# Minibinder design against archaeal elongation factor 1-beta

The target was elongation factor 1-beta from Archaea.

Target sequence: MAEVLLTLKIMPASADSDLEVISEGLKSIYSGRFNSVQKEPIGFGIVALKVGFVVTEEEGASERLEEEIKKIEGVGEVEVTASHRLI

Starting minibinder: QSRSEFIRLFLRIFRIFIRNGNKKSARKLLANFRRWLRENGISEDDPLVREVLEEVERLKDEAEQ

Backbone model:
Amino acid sequence: MAEVLLTLKIMPASADSDLEVISEGLKSIYSGRFNSVQKEPIGFGIVALKVGFVVTEEEGASERLEEEIKKIEGVGEVEVTASHRLI
Amino acid sequence: QSRSEFIRLFLRIFRIFIRNGNKKSARKLLANFRRWLRENGISEDDPLVREVLEEVERLKDEAEQ
């Protein structure tokens, strides 16, 4: 079964969201295999997270991952920005 | 191009904060945005800025219902 590397952008829910809490929550995600996290300052004192996850290529995989990430305290918005099939 | 993208990014963040009930963060963001406009010589009469600030007011009204 093929695997896909998903790149996601995570926007905090408030100016006070704790990026370390979010980052630790990402490592506990069940719906995919954590690959990477990188801080991406976006202006106004706000930092987004650029995150990589590997999922199995199957129906609903990205939706399940996004829903699980959205439940992490301090996450405001989750967006898949890229998808690359692994060989 | 980067100015326009930054102005639209402000609105995206503002919307996230206010719809998550984080009004204090949203107000602080708006104050910082207005400061940023002044520091960069951008008038609040700029067509894109005006459009964005009108949406800010709509979002504030929506949040008070």

Nothing was tested at the bench, so all structures and effects on binding are model predictions.

## 1. Positions 13, 25 and 33

This variant changed the binder's I to V at position 13, S to Y at 25 and F to Y at 33. I13, in helix 1, had packed against target M11, I42 and I46. In helix 2, S25 had touched target S14 and hydrogen-bonded to the A15 backbone, while F33 had rested on target F44.

The variant was far inferior by the score, and the starting design remained the current lead. No binding mode was reliably predicted. Tyrosine may have been too bulky for the serine's place, though the three effects could not be separated.

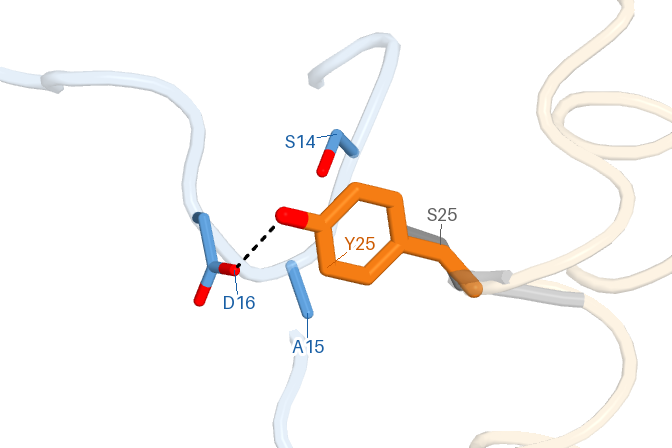
S to Y at position 25 near target S14, A15 and D16, with the old side chain gray, the new one orange and target residues blue. Only one of the repeated predictions is pictured each time, with dashes for its possible hydrogen bonds; the text goes by what most predictions agree on, which may be fewer bonds.

## 2. Position 12

The sole substitution was R to Q at position 12, in helix 1. The arginine had formed salt bridges with target E77 and E79.

The change was predicted to be neutral and was not kept. Glutamine only grazed target M11 and E77, and neighboring contacts shifted, with binder L9 moving from target I42 to F44. The salt bridges appeared dispensable, perhaps because exposed charges are already well stabilized by water.

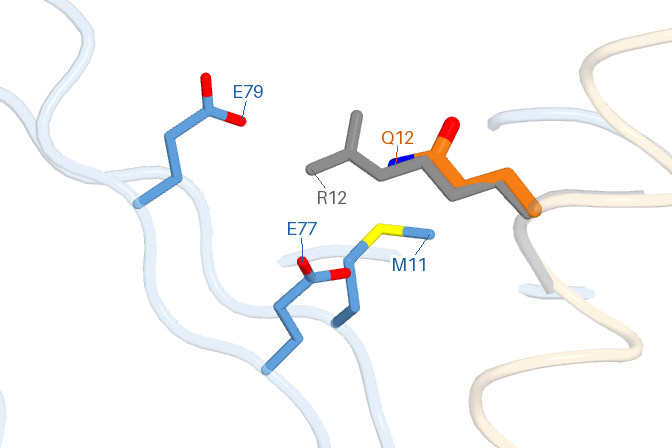
R to Q at position 12, with target M11, E77 and E79.

## 3. Positions 6, 16 and 29

Three hydrophobic binder residues changed: F to I at position 6, I to F at 16 and L to A at 29. In helix 1, F6 had contacted target G43 and F44, and I16 had met target M11, G76 and E77. L29, in helix 2, had leaned on target F44.

The modelled interface deteriorated sharply, and the variant was dropped. The complex could not be placed with confidence. Crowding at 16 or a cavity at 29 may have contributed, since nonpolar side chains must also match the available space.

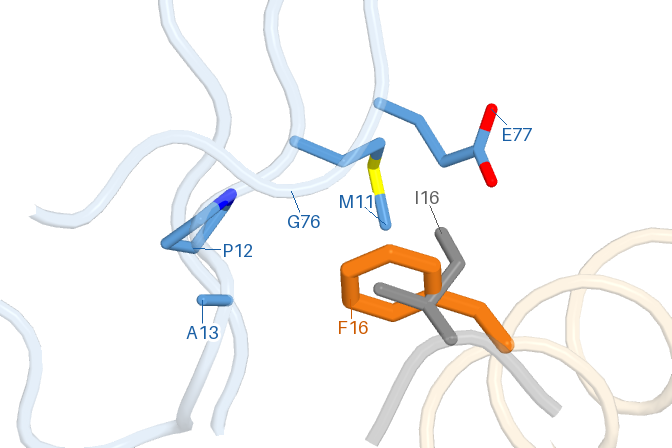
I to F at position 16, with target M11, P12, A13, G76 and E77.

## 4. Positions 6, 17 and 29

Here F to I at position 6 accompanied F to D at 17 and L to I at 29. Binder F6 and L29 had both touched target F44. F17, in helix 1, had covered target A13, S14, A15 and I46.

This combination was computed to be highly unfavorable, leaving the current lead in place. It gave no dependable pose. Burying an aspartate where an aromatic ring had been would probably be costly, although the two isoleucines could also have mattered.

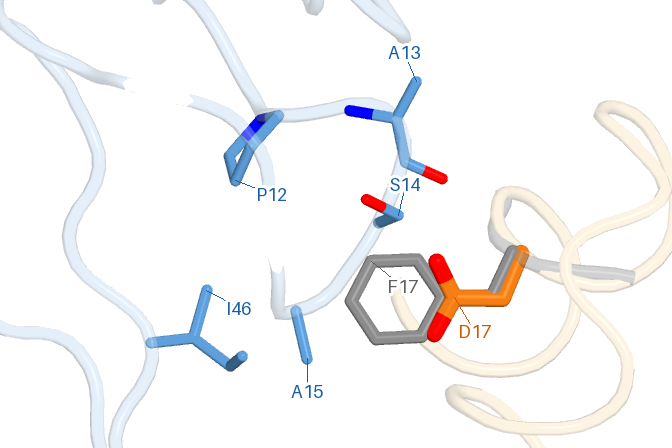
F to D at position 17, overlaid on the earlier design's pose, with target P12, A13, S14, A15 and I46.

## 5. Positions 17, 25 and 29

The substitutions were F to H at position 17, S to N at 25 and L to K at 29. Binder F17 and S25 had shared the target loop around S14 and A15, and L29 had adjoined target F44.

The prediction was strongly deleterious, so none was retained. The binder's placement was uncertain. Two hydrophobic contacts had become polar or charged and a small residue had grown, any of which might have disturbed packing.

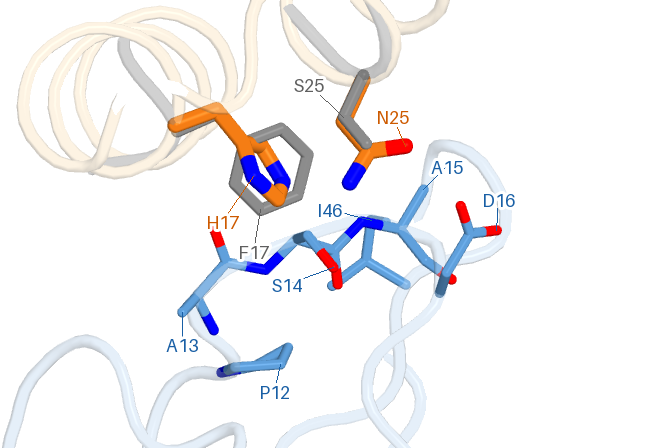
F to H at position 17 and S to N at 25, overlaid on the earlier design's pose, with target P12, A13, S14, A15, D16 and I46.

## 6. Positions 9, 22 and 29

This variant carried L to Y at position 9, N to S at 22 and L to T at 29. Binder L9, in helix 1, had touched target I42, and L29 had touched F44. N22, in the loop between the first two helices, had contacted target S14 and hydrogen-bonded to the A13 backbone.

The modelled interaction got weaker, and the current lead stood. All three replacements kept their predecessors' contacts, and Y9 added a hydrogen bond to target K9. Binder I13, however, lost target M11 and picked up F44. That shift, or threonine's smaller nonpolar surface, may have outweighed the extra bond.

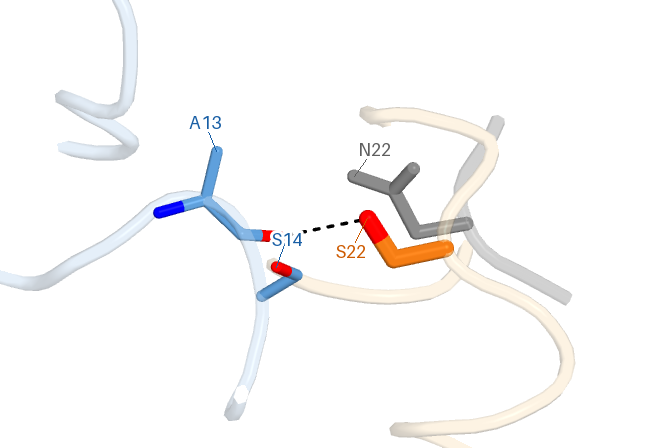
N to S at position 22, with target A13 and S14.

## 7. Position 6

Only F to M at position 6 was introduced. The ring, early in helix 1, had lain against target G43 and F44.

The variant was far superior by the score and became the current lead. Methionine kept the F44 contact but not the one with G43, and binder L29 gained target I46. A flexible, unbranched side chain may have let the helices settle around F44 more comfortably than the rigid ring did. The earlier variants with branched isoleucine here were consistent with that, but contained other substitutions.

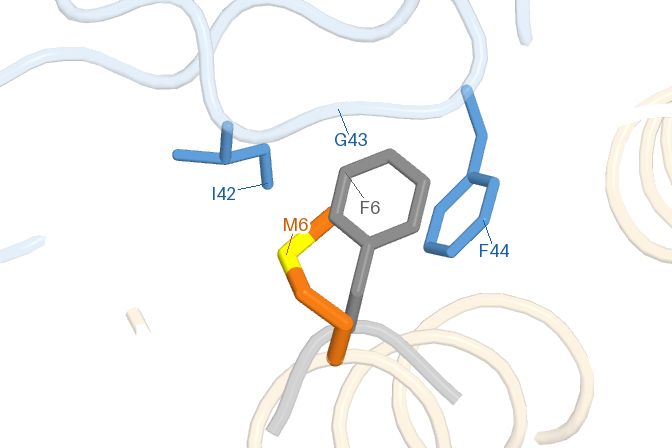
F to M at position 6, with target I42, G43 and F44.

## 8. Positions 17, 32 and 33

F to H at position 17 was combined with N to G at 32 and F to H at 33. Binder F17 had covered target A13 through A15 and I46. In helix 2, N32 and F33 had both packed against target F44, with N32 also hydrogen-bonding to its backbone.

The modelled interface deteriorated greatly, and the current lead was unchanged. No convincing pose emerged. The histidines reduced hydrophobicity, while glycine removed a hydrogen-bonding side chain and may have loosened the helix.

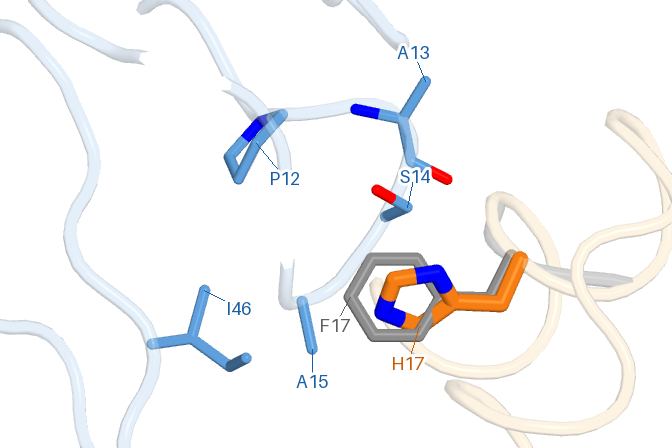
F to H at position 17, overlaid on the earlier design's pose, with target P12, A13, S14, A15 and I46.

## 9. Position 25

The single substitution was S to T at position 25. This helix 2 serine had nestled against target S14 and A15, hydrogen-bonding to the latter's backbone.

Threonine was predicted to be severely deleterious and was rejected. Although it preserved the hydroxyl, one added methyl group was enough to leave the pose unresolved. The site probably had very little spare room, which would also fit the variants containing tyrosine and asparagine there.

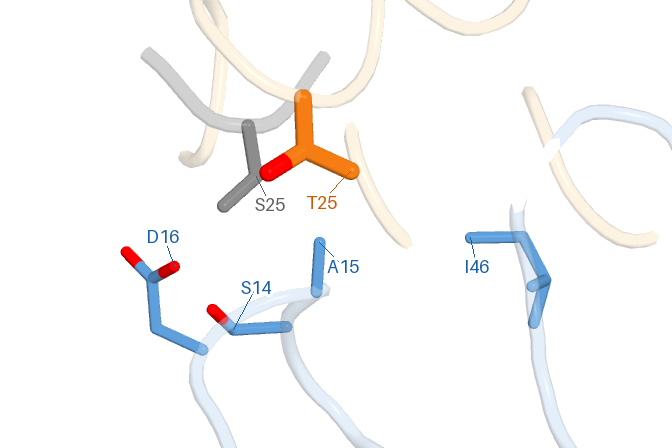
S to T at position 25, with target S14, A15, D16 and I46.

## 10. Positions 3, 13 and 28

The binder received R to H at position 3, I to L at 13 and K to R at 28. I13 had packed against target M11, I42 and I46. Neither R3 in helix 1 nor K28 in helix 2 had made a persistent target contact.

The modelled interaction got stronger, and all three substitutions entered the current lead. L13 kept the same partners, R28 formed a salt bridge with target D16, and H3 stayed unengaged. Binder L9 gained target F44, while L29 lost I46. Arginine's broad charged group and leucine's preference for helices were both plausible contributors, but neither was tested alone.

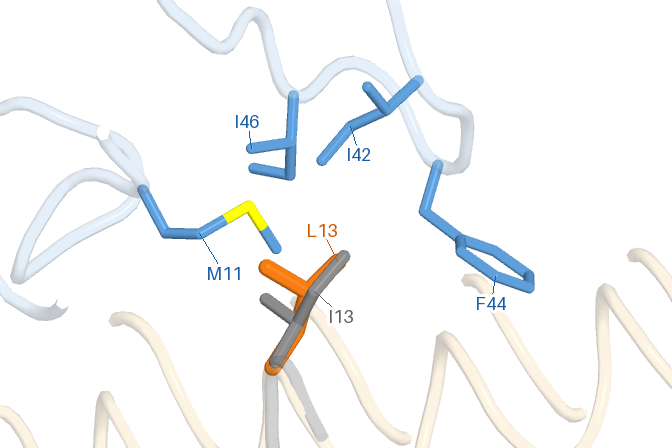
I to L at position 13, with target M11, I42, F44 and I46.

## 11. Positions 22, 27 and 60

This variant made N to A at position 22, R to E at 27 and K to Y at 60. Binder N22 had touched target S14 and hydrogen-bonded to the A13 backbone. R27 in helix 2 and K60 in helix 3 had lacked stable target contacts.

The set was computed to be neutral and was not adopted. A22 kept the S14 contact without the hydrogen bond, and the other two positions remained outside the interface. The bond therefore seemed nonessential.

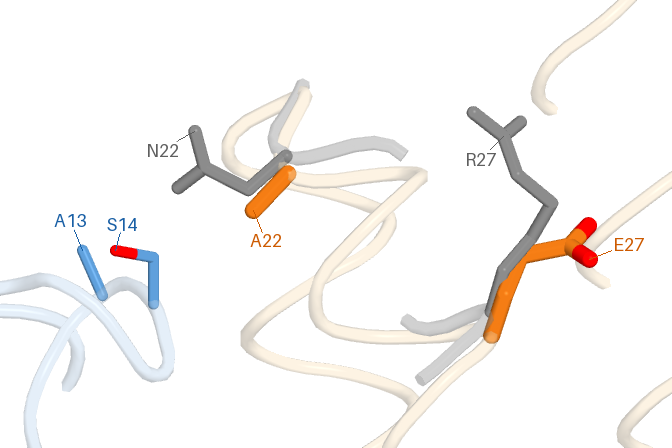
N to A at position 22 and R to E at 27, with target A13 and S14.

## 12. Position 33

F to D at position 33 was tested alone. The helix 2 phenylalanine had packed against target F44.

The substitution was computed to be unfavorable, so phenylalanine stayed. Aspartate still touched F44, but a short, charged group was probably a poor partner for the aromatic ring. Keeping a contact did not mean keeping its quality.

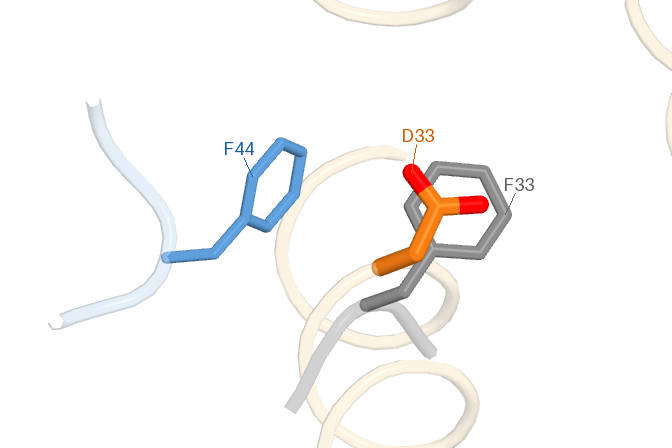
F to D at position 33, with target F44.

## 13. Positions 1, 19 and 24

The substitutions were Q to P at position 1, R to A at 19 and K to R at 24. The binder's terminal Q1 had only brushed target I42. R19 in helix 1 and K24 in helix 2 had made no lasting contact.

The variant was level with the current lead by the score and was set aside. None of the new residues engaged the target steadily, though binder R12 gained target M11. Their peripheral locations likely explained the tolerance.

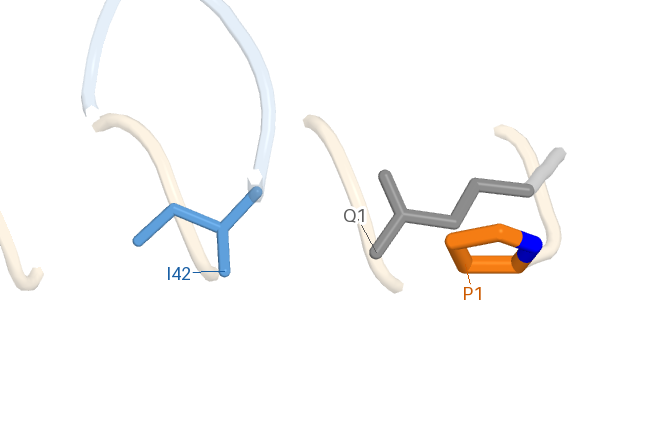
Q to P at position 1, with target I42.

## 14. Positions 17, 22 and 29

This variant combined F to L at position 17, N to F at 22 and L to H at 29. Binder F17 and N22 had both met target A13 and S14, with F17 extending to A15 and I46. L29 had packed against target F44.

It was markedly inferior by the score and was discarded. The binder adopted a different pose, in which F22 contacted target K9, I10, M11, I42, A48 and E77. L17 only skimmed target M11 and I46, and H29 had no consistent partner. The new ring's contacts apparently could not compensate for losing the original packing.

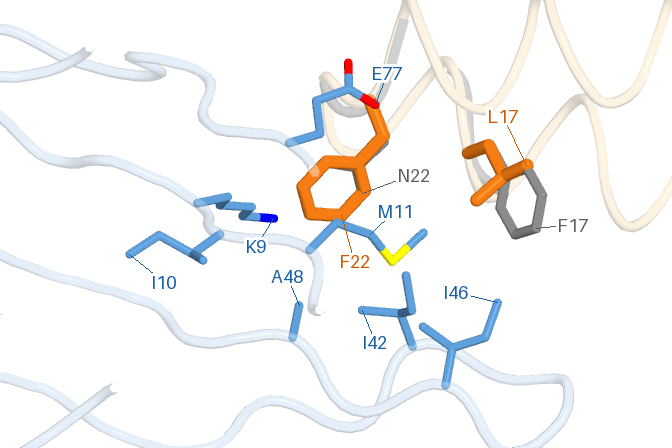
N to F at position 22 and F to L at 17, with the old binder overlaid on the new pose beside target K9, I10, M11, I42, I46, A48 and E77.

## 15. Positions 22, 24 and 30

Here N to A at position 22 joined K to R at 24 and L to T at 30. Binder N22 had contacted target S14 and hydrogen-bonded to the A13 backbone. K24 and L30, both in helix 2, had not held any target contact.

The combination was predicted to be beneficial and became the current lead. A22 retained only S14, and neither R24 nor T30 engaged the target. Elsewhere, binder R19 formed a salt bridge with target E77, R12 packed against M11 and N32 against F44. Since A22 and R24 had each appeared in neutral variants, T30 or the combination may have adjusted the helices indirectly. The substituted residues' own contacts did not explain the gain.

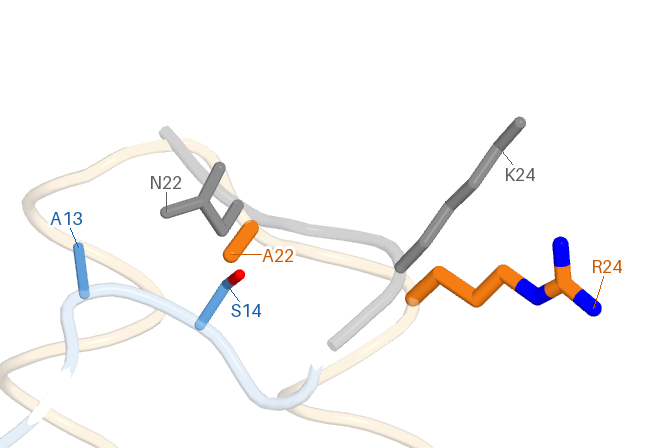
N to A at position 22 and K to R at 24, with target A13 and S14.

## 16. Positions 13, 17 and 28

The changes were L to D at position 13, F to A at 17 and R to P at 28. Binder L13 had packed against target M11, I42 and I46, and F17 against A13, S14 and I46. R28 had paired with target D16.

The modelled interface deteriorated drastically, and the current lead was kept. No credible pose remained. A charge in the hydrophobic patch, a missing ring and a proline within helix 2 were each potentially disruptive.

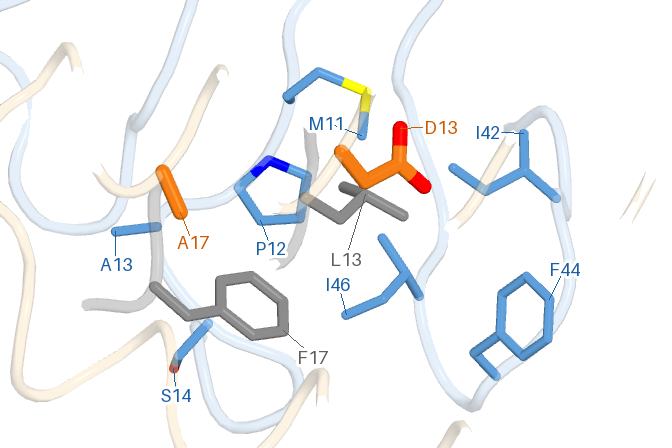
L to D at position 13 and F to A at 17, with target M11, P12, A13, S14, I42, F44 and I46.

## 17. Positions 20, 28 and 33

This variant introduced N to I at position 20, R to E at 28 and F to L at 33. Binder N20, at the end of helix 1, had touched target A13. R28 had formed a salt bridge with target D16, and F33 had rested on target F44.

These substitutions were computed to be very unfavorable and were not carried forward. The model could not settle on a pose. Glutamate may have repelled D16, though branching at 20 or the lost ring at 33 could also have been responsible.

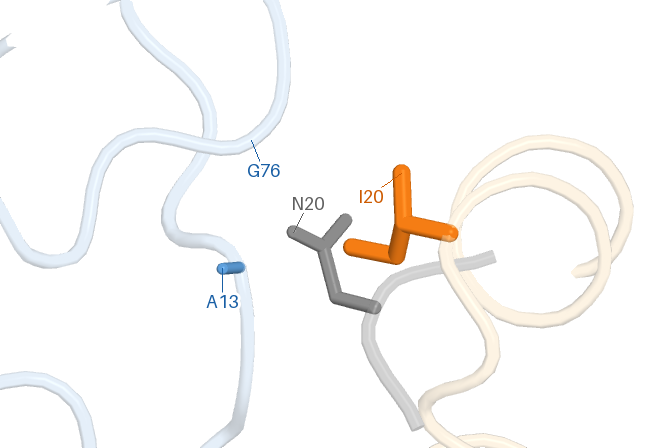
N to I at position 20, with target A13 and G76.

## The resulting design and the target's preferences

Variant 15 was the best overall, far superior to the start by the score and with a confidently predicted interface. It carried M6 from variant 7, H3, L13 and R28 from variant 10, and its own A22, R24 and T30.

Final sequence: QSHSEMIRLFLRLFRIFIRNGAKRSARRLTANFRRWLRENGISEDDPLVREVLEEVERLKDEAEQ

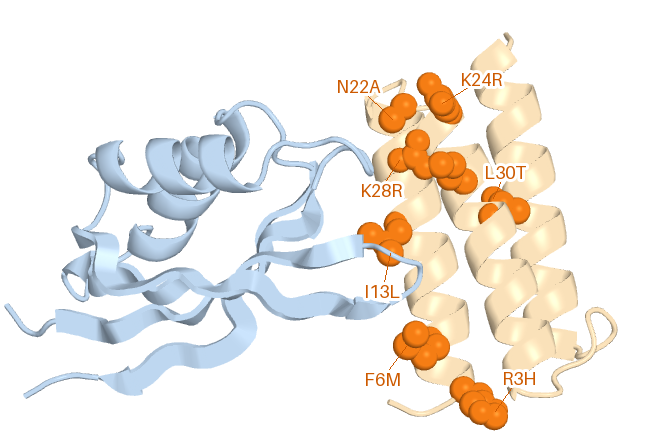
The final complex, with the target pale blue, the binder pale orange and side chains that differed from the start as orange spheres.

The predictions favored a hydrophobic enclosure for target F44, built from binder M6, L9, F10, L29, F33 and W36, with N32 hydrogen-bonding to the F44 backbone. Flexible methionine at 6 gave the clearest isolated gain, and phenylalanine was preferable to aspartate at 33. Nearby, binder L13 and I16 supplied aliphatic packing against target M11, with L13 also covering I42 and I46.

Against the target loop from A13 to D16, the models favored an aromatic ring at binder position 17, serine at 25 and arginine at 28. Every variant replacing F17 or L29 fared worse, although each included other substitutions. Position 22 accepted alanine, serine's replacement at 25 was not tolerated even as threonine, and the salt bridges from R12 to target E77 and E79 appeared optional.

The predictions argued against extra bulk at 25, charged or polar replacements in the hydrophobic patches and, less conclusively, an acid or proline at 28 or a large ring at 22.